Ranking minibinder variants against a GAF domain-containing protein

The target is a GAF domain-containing protein, with the sequence: MAHGENFQVKKGTIPSDAEKFVLYENVALALGGMLAGESDPIVIMSTIVAALHQSMPHYFWTGFYRVIDEELVVGPYQGTPACLRIAKGRGVCGTAWAENKIIRVDDVHSFPGHIACDARSASEIVVPWHDRVGHVTAVLDVDSSLLAAFTEIDESFLSALSAKLPIG

The starting minibinder is: MSPKEKIRKDLKYMKQIVTFGLHAVRLQIGETKQWVKESGGDPDLKEIVEKLKEIQKKLAEIRAIIREMLKLV

Predicted structure:
């Protein structure tokens, strides 16, 4: 993947599902190539976050939380400073970890127990990530400043990405 | 739920599955192309890239059929 202008997308809009599909196709090709043969969790997480955050106009905050000693601890991210630690079962991230399910939230203010690390967050998708034997080792958390920014297209791509690039 | 509503829901689920496959194939194409480069053009890897592109095309055709069916419901 080349540095520079190829990643600097203007933020603050929600692409159509068709536009998202094309953007995700480009991200998939690039990440597949860049991460071929890589196994270091920091390399994998940092590269995923950078490619996604710089490519997708609706991504306001993009980051991993790592499972360490029964809590989520912030890992590589792009965006404003975040909550550093999240308990299992708390907020969207803690729920996604506890249930081992993708959680997609059209309006974070309607999610019981939402943890507001940045007041501008309006919608969110959280994807559990697994090691090669199937244990949850992290969650990918993506927030948008726009309501209902995430659809089945985002979910499908992030699911495929997590299946291809385990952490641990 | 009416039969058309049930079919619409089922077709949307089928479309989601096929879309996941398209993303997975694209990731694999990216990875395999890198291995072609690193190997100096291994002909077996080049053929795998071409077969992956064929799979991608077939999955796209399947997705298009589902999209046409969704217009009926």
């Amino acid at each position: 993947m080349a540095h520079g202008e190829n990643f600097q997308v203007k933020k603050g809009t929600i692409p159509s599902d068709a536009e998202k599909f094309v953007l995700y196709e480009n991200v998939a090709l690039a990440l597949g190539g860049m991460l071929a043969g890589e196994s270091d969790p920091i390399v994998i997480m940092s590269t995923i976050v950078a490619a996604l955050h710089q490519s997708m106009p609706h991504y306001f905050w993009t980051g991993f939380y790592r499972v360490i000693d029964e809590e989520l601890v912030v890992g590589p991210y792009q965006g404003t400073p975040a909550c550093l630690r999240i308990a299992k079962g708390r907020g969207v991230c803690g729920t996604a970890w506890a249930e081992n399910k993708i959680i997609r939230v059209d309006d974070v203010h309607s999610f019981p127990g939402h943890i507001a690390c940045d007041a501008r967050s309006a919608s969110e998708i959280v994807v559990p990530w697994h090691d090669r034997v199937g244990h949850v080792t992290a969650v990918l958390d993506v927030d948008s400043s726009l309501l209902a920014a995430f659809t089945e297209i985002d979910e499908s791509f992030l699911s495929a990405l997590s299946a291809k690039l385990p952490i641990g | 739920m009416s039969p058309k509503e049930k079919i619409r829901k089922d077709l949307k689920y089928m479309k989601q599955i096929v879309t996941f496959g398209l993303h997975a194939v694209r990731l694999q194409i990216g990875e395999t192309k890198q291995w072609v480069k690193e190997s100096g053009g291994d002909p077996d890897l080049k053929e795998i890239v071409e077969k992956l592109k064929e799979i991608q095309k077939k999955l796209a055709e399947i997705r298009a059929i589902i999209r046409e069916m969704l217009k009926l419901v």

All structures and binding effects here are computed rather than measured, so experiments could tell a different story.

1. Gly30→Ala scores far below the starting design, which is our first reference. Gly30 lies in the binder's first helix and just grazes target Leu29, Gly32 and Gly33. With alanine there, the binder cannot be placed reliably on the target. The helices probably approach so closely here that even a methyl group is hard to accommodate.

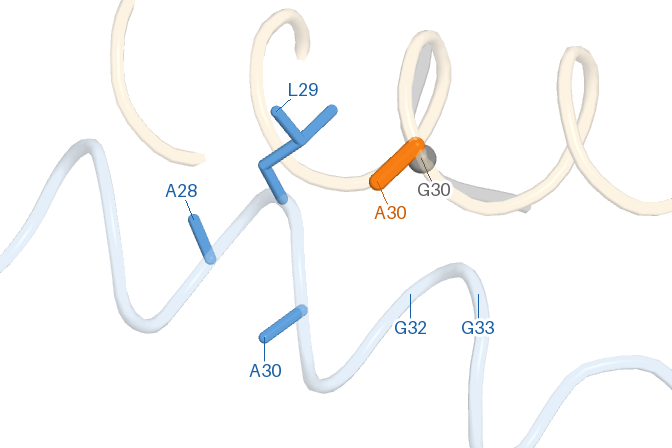
Gly30→Ala overlaid on the reference pose near target Leu29, Gly32 and Gly33, with the old residue in gray, the new one in orange and target residues in blue. Only one of the repeated predictions is pictured each time, with dashes for its possible hydrogen bonds; the description keeps to bonds found in a majority of the models.

2. With Leu27→Phe, predicted binding is much weaker. In the reference, Leu27 reaches from the first helix into a patch formed by target Ala28, Ala160, Leu161 and Lys164, whereas the candidate has no dependable pose. Phenylalanine is also hydrophobic, so the likely trouble is the size and shape of its rigid ring.

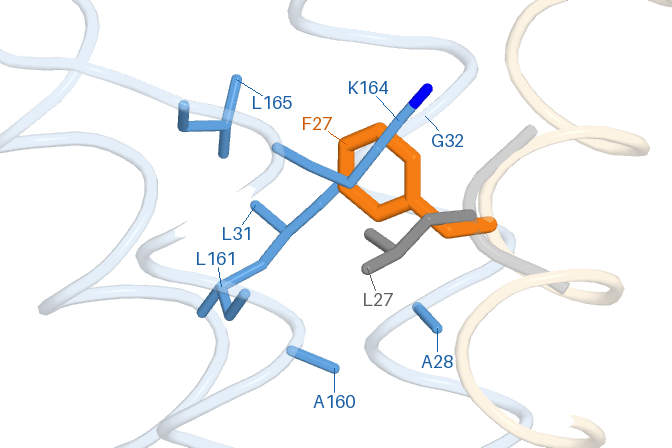
Leu27→Phe among target Ala28, Ala160, Leu161 and Lys164.

3. Ile29→Lys/Arg67→Gln comes out far behind in the prediction. Binder Ile29 normally rests against target Leu29, while Arg67, on the second helix, makes no consistent contact. The candidate's placement is uncertain. Trading a hydrophobic contact for a charged side chain is a plausible cause, but the two edits cannot be separated.

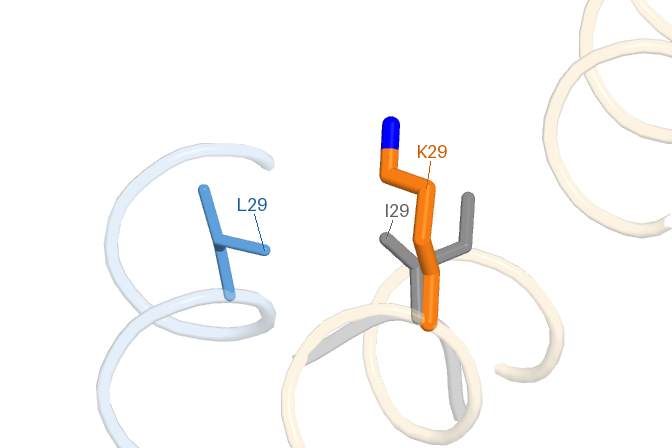
Ile29→Lys superimposed on the reference pose, beside target Leu29.

4. Glu31→Asn is predicted to impair binding severely. Binder Glu31 lies against target Gly32 and Ala36, shares a backbone hydrogen bond with that glycine, and forms a salt bridge with target Lys164. Asparagine is shorter and neutral and may fail to engage the lysine, though no trustworthy pose is available to check this. The starting design remains the reference.

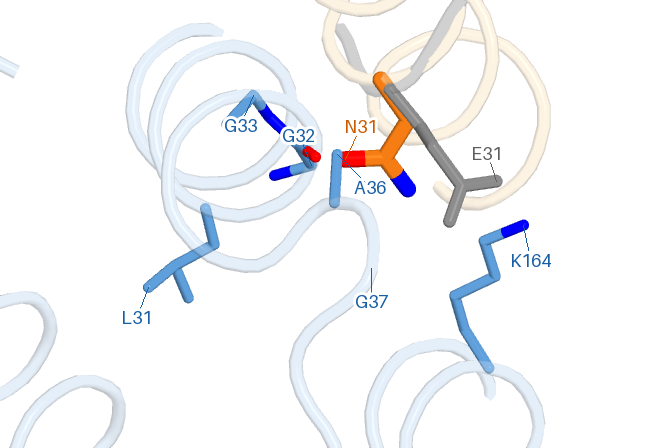
Glu31→Asn laid onto the reference pose, with target Gly32, Ala36 and Lys164.

5. Phe20→Thr comes out ahead in the prediction. The phenylalanine, on the binder's first helix, leans on target Ser159 and Ala160. Threonine keeps the Ala160 contact and adds a hydrogen bond to target Ser156. A small side chain bearing both a hydroxyl and a methyl seems a better match for this surface of serines and alanine than an aromatic ring. This candidate becomes the reference.

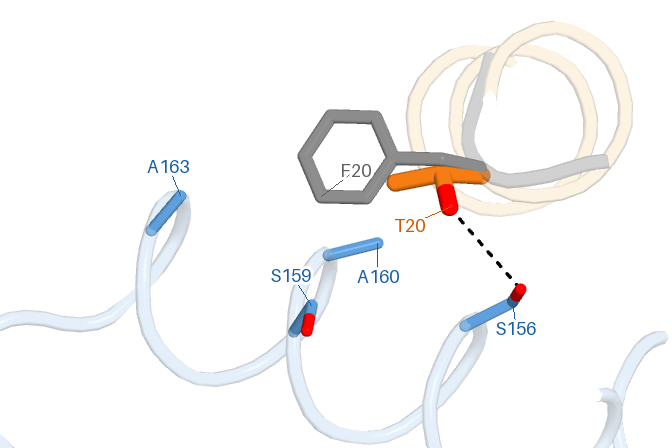
Phe20→Thr facing target Ser156, Ser159 and Ala160.

6. Leu27→Lys/Glu31→Thr is expected to hurt badly. No convincing bound arrangement emerges, so we can reason only from the old contacts. The pair puts a positive charge where Leu27 sat against target Ala28, Ala160, Leu161 and Lys164, and it removes the acid that paired with Lys164. Burying a lysine next to another lysine looks costly, although this candidate alone cannot apportion the blame.

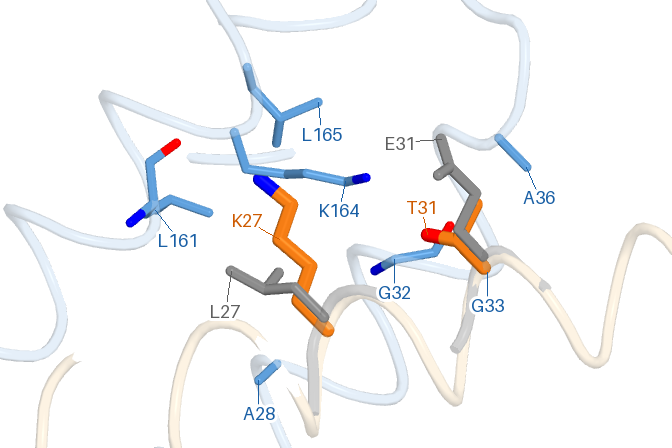
Leu27→Lys/Glu31→Thr overlaid on the reference pose, near target Ala28, Gly32, Ala36, Leu161 and Lys164.

7. Thr19→Ser scores below the reference. Binder Thr19 sits against target Phe21 and Ser156, and serine, lacking the methyl group, hardly reaches either. Elsewhere, binder Thr20 loses its hydrogen bond to target Ser156, and binder Arg26 loses its bond to the backbone of target Glu25. The methyl may help seat the first helix so that those bonds can form.

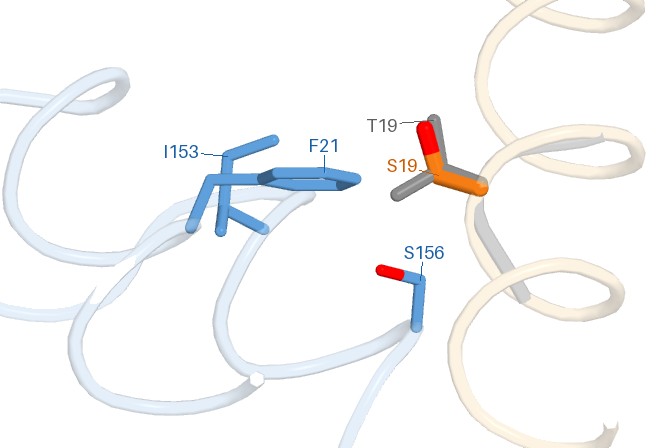
Thr19→Ser next to target Phe21, Ile153 and Ser156.

8. For Ala24→Val, predicted binding is weaker. Binder Ala24 only brushes target Ala160, and valine makes fuller contact with it. However, binder Leu27 comes off that same alanine, and the hydrogen bonds from binder Thr20 to target Ser156 and from binder Gln28 to target Lys164 disappear. The extra bulk appears to act as a wedge, gaining a local contact at its neighbours' expense.

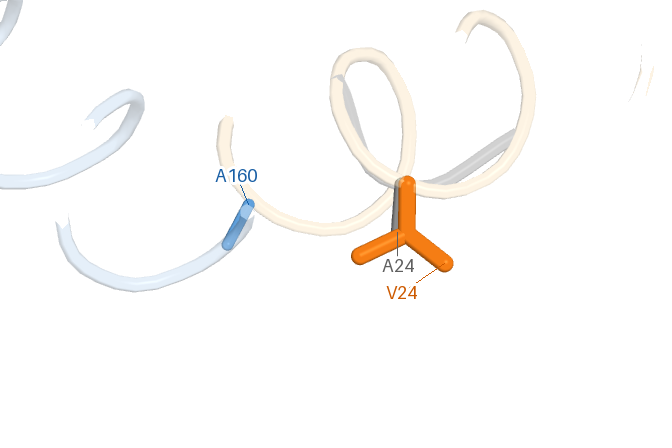
Ala24→Val opposite target Ala160.

9. Lys33→Gln/Trp35→Tyr is predicted to improve binding. Both positions lie toward the end of the binder's first helix. Tyrosine keeps the contact that tryptophan made with target Ala36 and adds a hydrogen bond to the backbone of Gly37 in the same target loop. Gln33 just reaches target Leu29, where Lys33 had no lasting contact. The new hydrogen bond is the more obvious explanation, but neither edit is tested alone. Both are carried into the new reference.

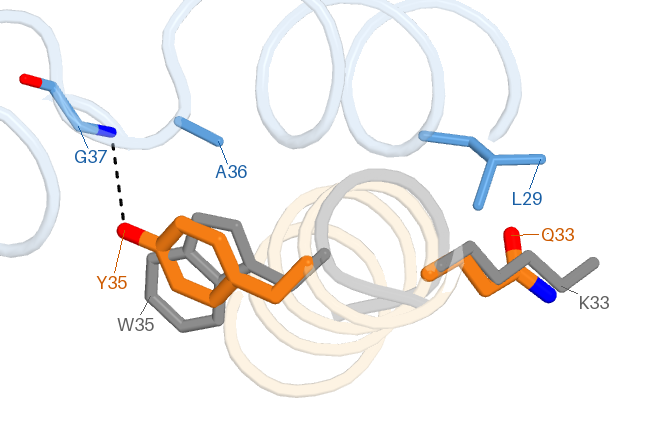
Lys33→Gln/Trp35→Tyr with target Leu29, Ala36 and Gly37.

10. Glu31→Thr leaves predicted binding essentially unchanged, and the reference keeps its glutamate. Threonine preserves the backbone hydrogen bond with target Gly32 and the contact with target Ala36. In place of the salt bridge it hydrogen-bonds to target Lys164, and it makes a further bond to the Gly32 backbone. A negative charge thus seems dispensable if other polar contacts compensate. This also points to Leu27→Lys as the main problem in candidate 6, although the background has since changed.

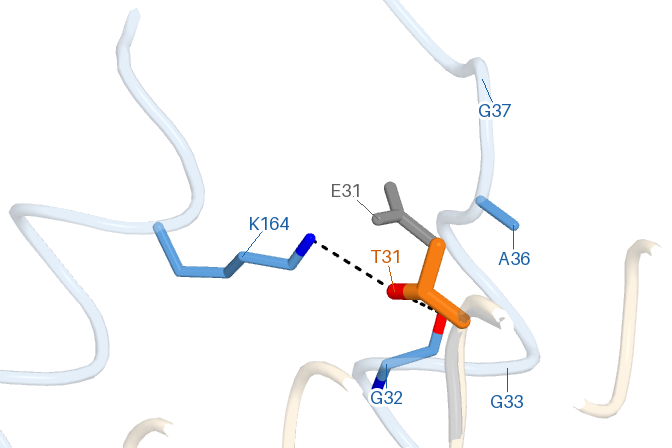
Glu31→Thr beside target Gly32, Ala36 and Lys164.

11. Leu27→Val comes out far behind the reference in the prediction, with no well-defined pose. Valine is shorter than leucine and branches closer to the backbone, so it probably cannot fill the space between target Ala28, Ala160, Leu161 and Lys164. It is also less favourable in a helix. Together with the phenylalanine result, this suggests a site that selects for shape as well as hydrophobicity.

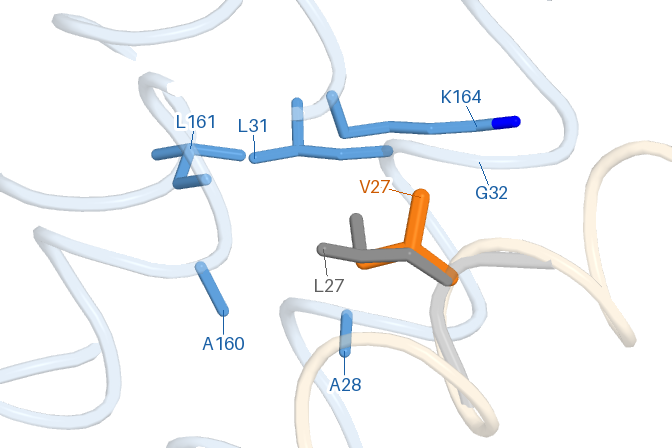
Leu27→Val placed on the reference pose, among target Ala28, Ala160, Leu161 and Lys164.

12. Leu22→Val/Glu31→Asp is expected to hurt. Binder Val22 still touches target Phe21, as the leucine did. Asp31 retains the backbone bond with target Gly32, the Ala36 contact and the Lys164 salt bridge, while its packing shifts from Gly32 to Lys164. Binder Arg63 even gains a contact with Phe21. These contacts do not explain the drop, and either shortened side chain could be responsible.

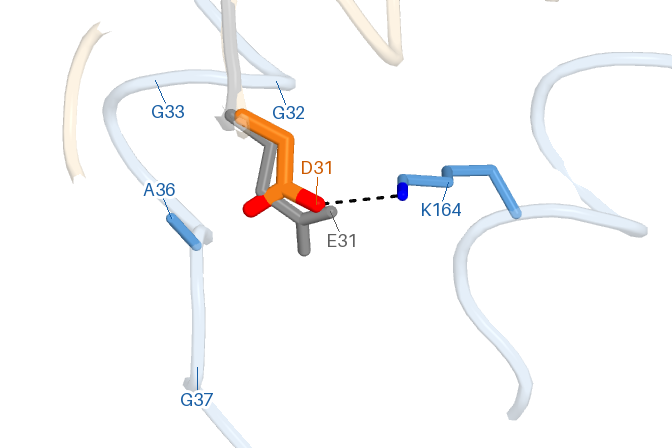
Glu31→Asp near target Gly32, Ala36 and Lys164.

13. Predicted binding is far weaker with Gly30→Leu. Where glycine only skimmed the surface, leucine presses against target Ala28, Leu29 and Gly32. Binder Thr20 and Glu31 pick up packing against target Ser156 and Lys164, respectively, but binder Arg26 loses its hold on target Ala28, Leu29 and the Glu25 backbone. Leucine seems to crowd the arginine out. As with alanine, the inference is that this position is best left without a side chain.

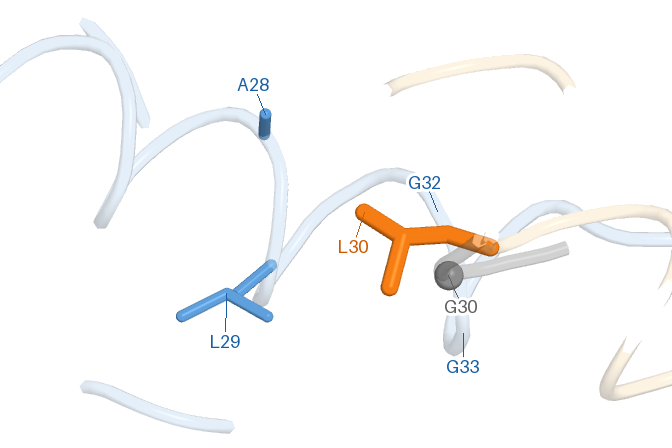
Gly30→Leu facing target Ala28, Leu29, Gly32 and Gly33.

14. Gln56→Trp scores above the reference. From the binder's second helix, glutamine scarcely reaches target Glu25. Tryptophan lies against both Phe21 and Glu25 of the target and hydrogen-bonds to the latter, as suits a broad ring with an NH donor. Binder His23 gains contacts with target Tyr24 and Glu25, and binder Thr20 with target Ser156. In exchange, binder Arg26 gives up its bond to the Glu25 backbone, and binder Ile29 leaves target Leu29. The gains apparently outweigh the losses, and this candidate becomes the reference.

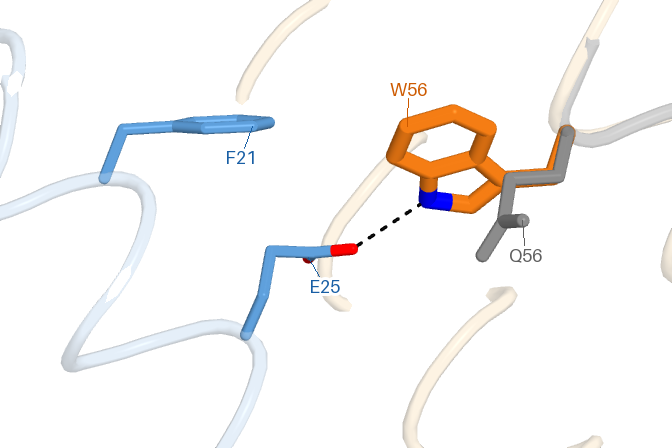
Gln56→Trp alongside target Phe21 and Glu25.

15. Gln16→Asn comes out about level in the prediction. Binder Gln16 touches target Glu152, hydrogen-bonds to target Glu155 and makes a backbone hydrogen bond to target Ser156. The shorter asparagine keeps all but the Glu155 bond, which suggests that this bond contributes little. The reference retains Gln16.

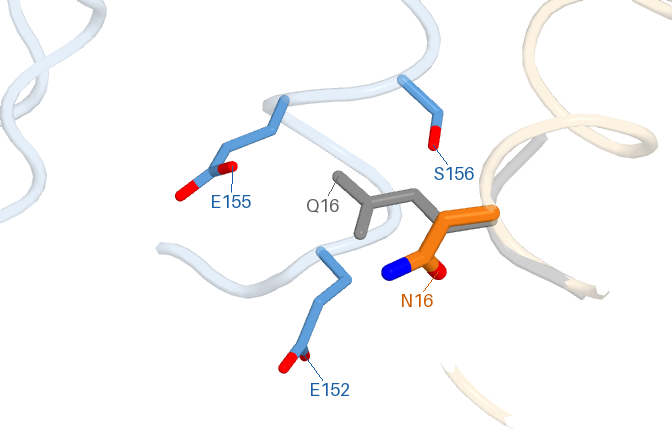
Gln16→Asn with target Glu152, Glu155 and Ser156.

16. Leu27→Met/Gln34→Lys is predicted to impair binding greatly. In the reference, Leu27 occupies the patch around target Ala28 and Leu161, and Gln34 lies over target Gly33 and Ala36. The candidate cannot be positioned with any certainty. Flexible, unbranched methionine may fit less well than leucine, in keeping with the other replacements there, but the new lysine could also contribute. Neither edit is kept.

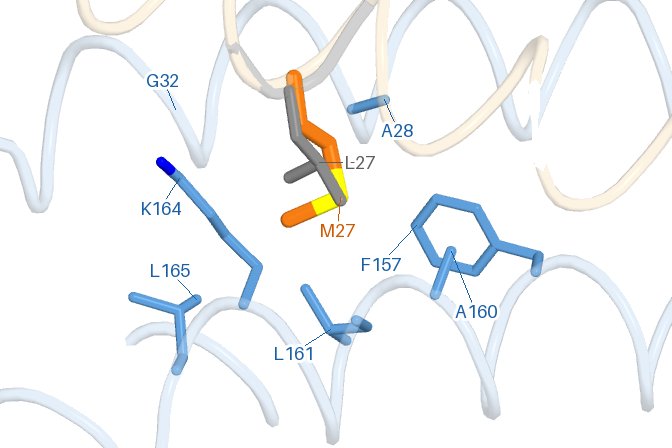
Leu27→Met superimposed on the reference pose, near target Ala28, Ala160, Leu161 and Lys164.

The best design overall is candidate 14, which carries Phe20→Thr/Lys33→Gln/Trp35→Tyr/Gln56→Trp. It comes out far ahead of the start in the prediction, and its interface is modelled with confidence. Its sequence is: MSPKEKIRKDLKYMKQIVTTGLHAVRLQIGETQQYVKESGGDPDLKEIVEKLKEIWKKLAEIRAIIREMLKLV

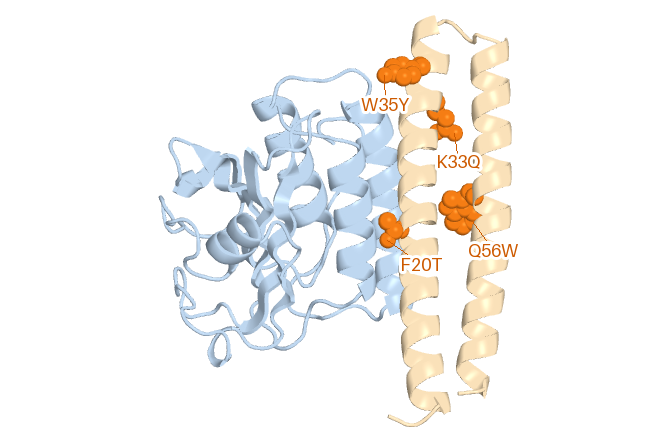
The final complex, with the target in pale blue, the binder in pale orange and the side chains that differ from the start as orange spheres.

For this target, the predictions favor a binder helix that lies close against the target's helices. At its centre they favor leucine at position 27, fitted among target Ala28, Ala160, Leu161 and Lys164, with glycine at 30 and alanine at 24 where there seems to be little room. Threonine suits binder positions 19 and 20, the first packing against target Phe21 and the second hydrogen-bonding to target Ser156. Binder Leu22, His23 and Arg26 cover the surface around target Phe21 and Glu25, with Arg26 forming a salt bridge to that glutamate, though none of them is edited in isolation. A tryptophan at 56 brings the second helix onto the same patch.

Farther along, the favored design offers target Lys164 polar partners: Gln28, and either glutamate or threonine at 31. Binder Gln34 and Tyr35 rest on target Ala36, and the tyrosine, assessed only together with Gln33, also bonds to the backbone of target Gly37. The predictions argue against added bulk at binder positions 24 and 30, a larger, shorter or probably charged residue at 27, serine at 19 and asparagine at 31. They also argue against gaining a contact at one position if it dislodges the residues around it.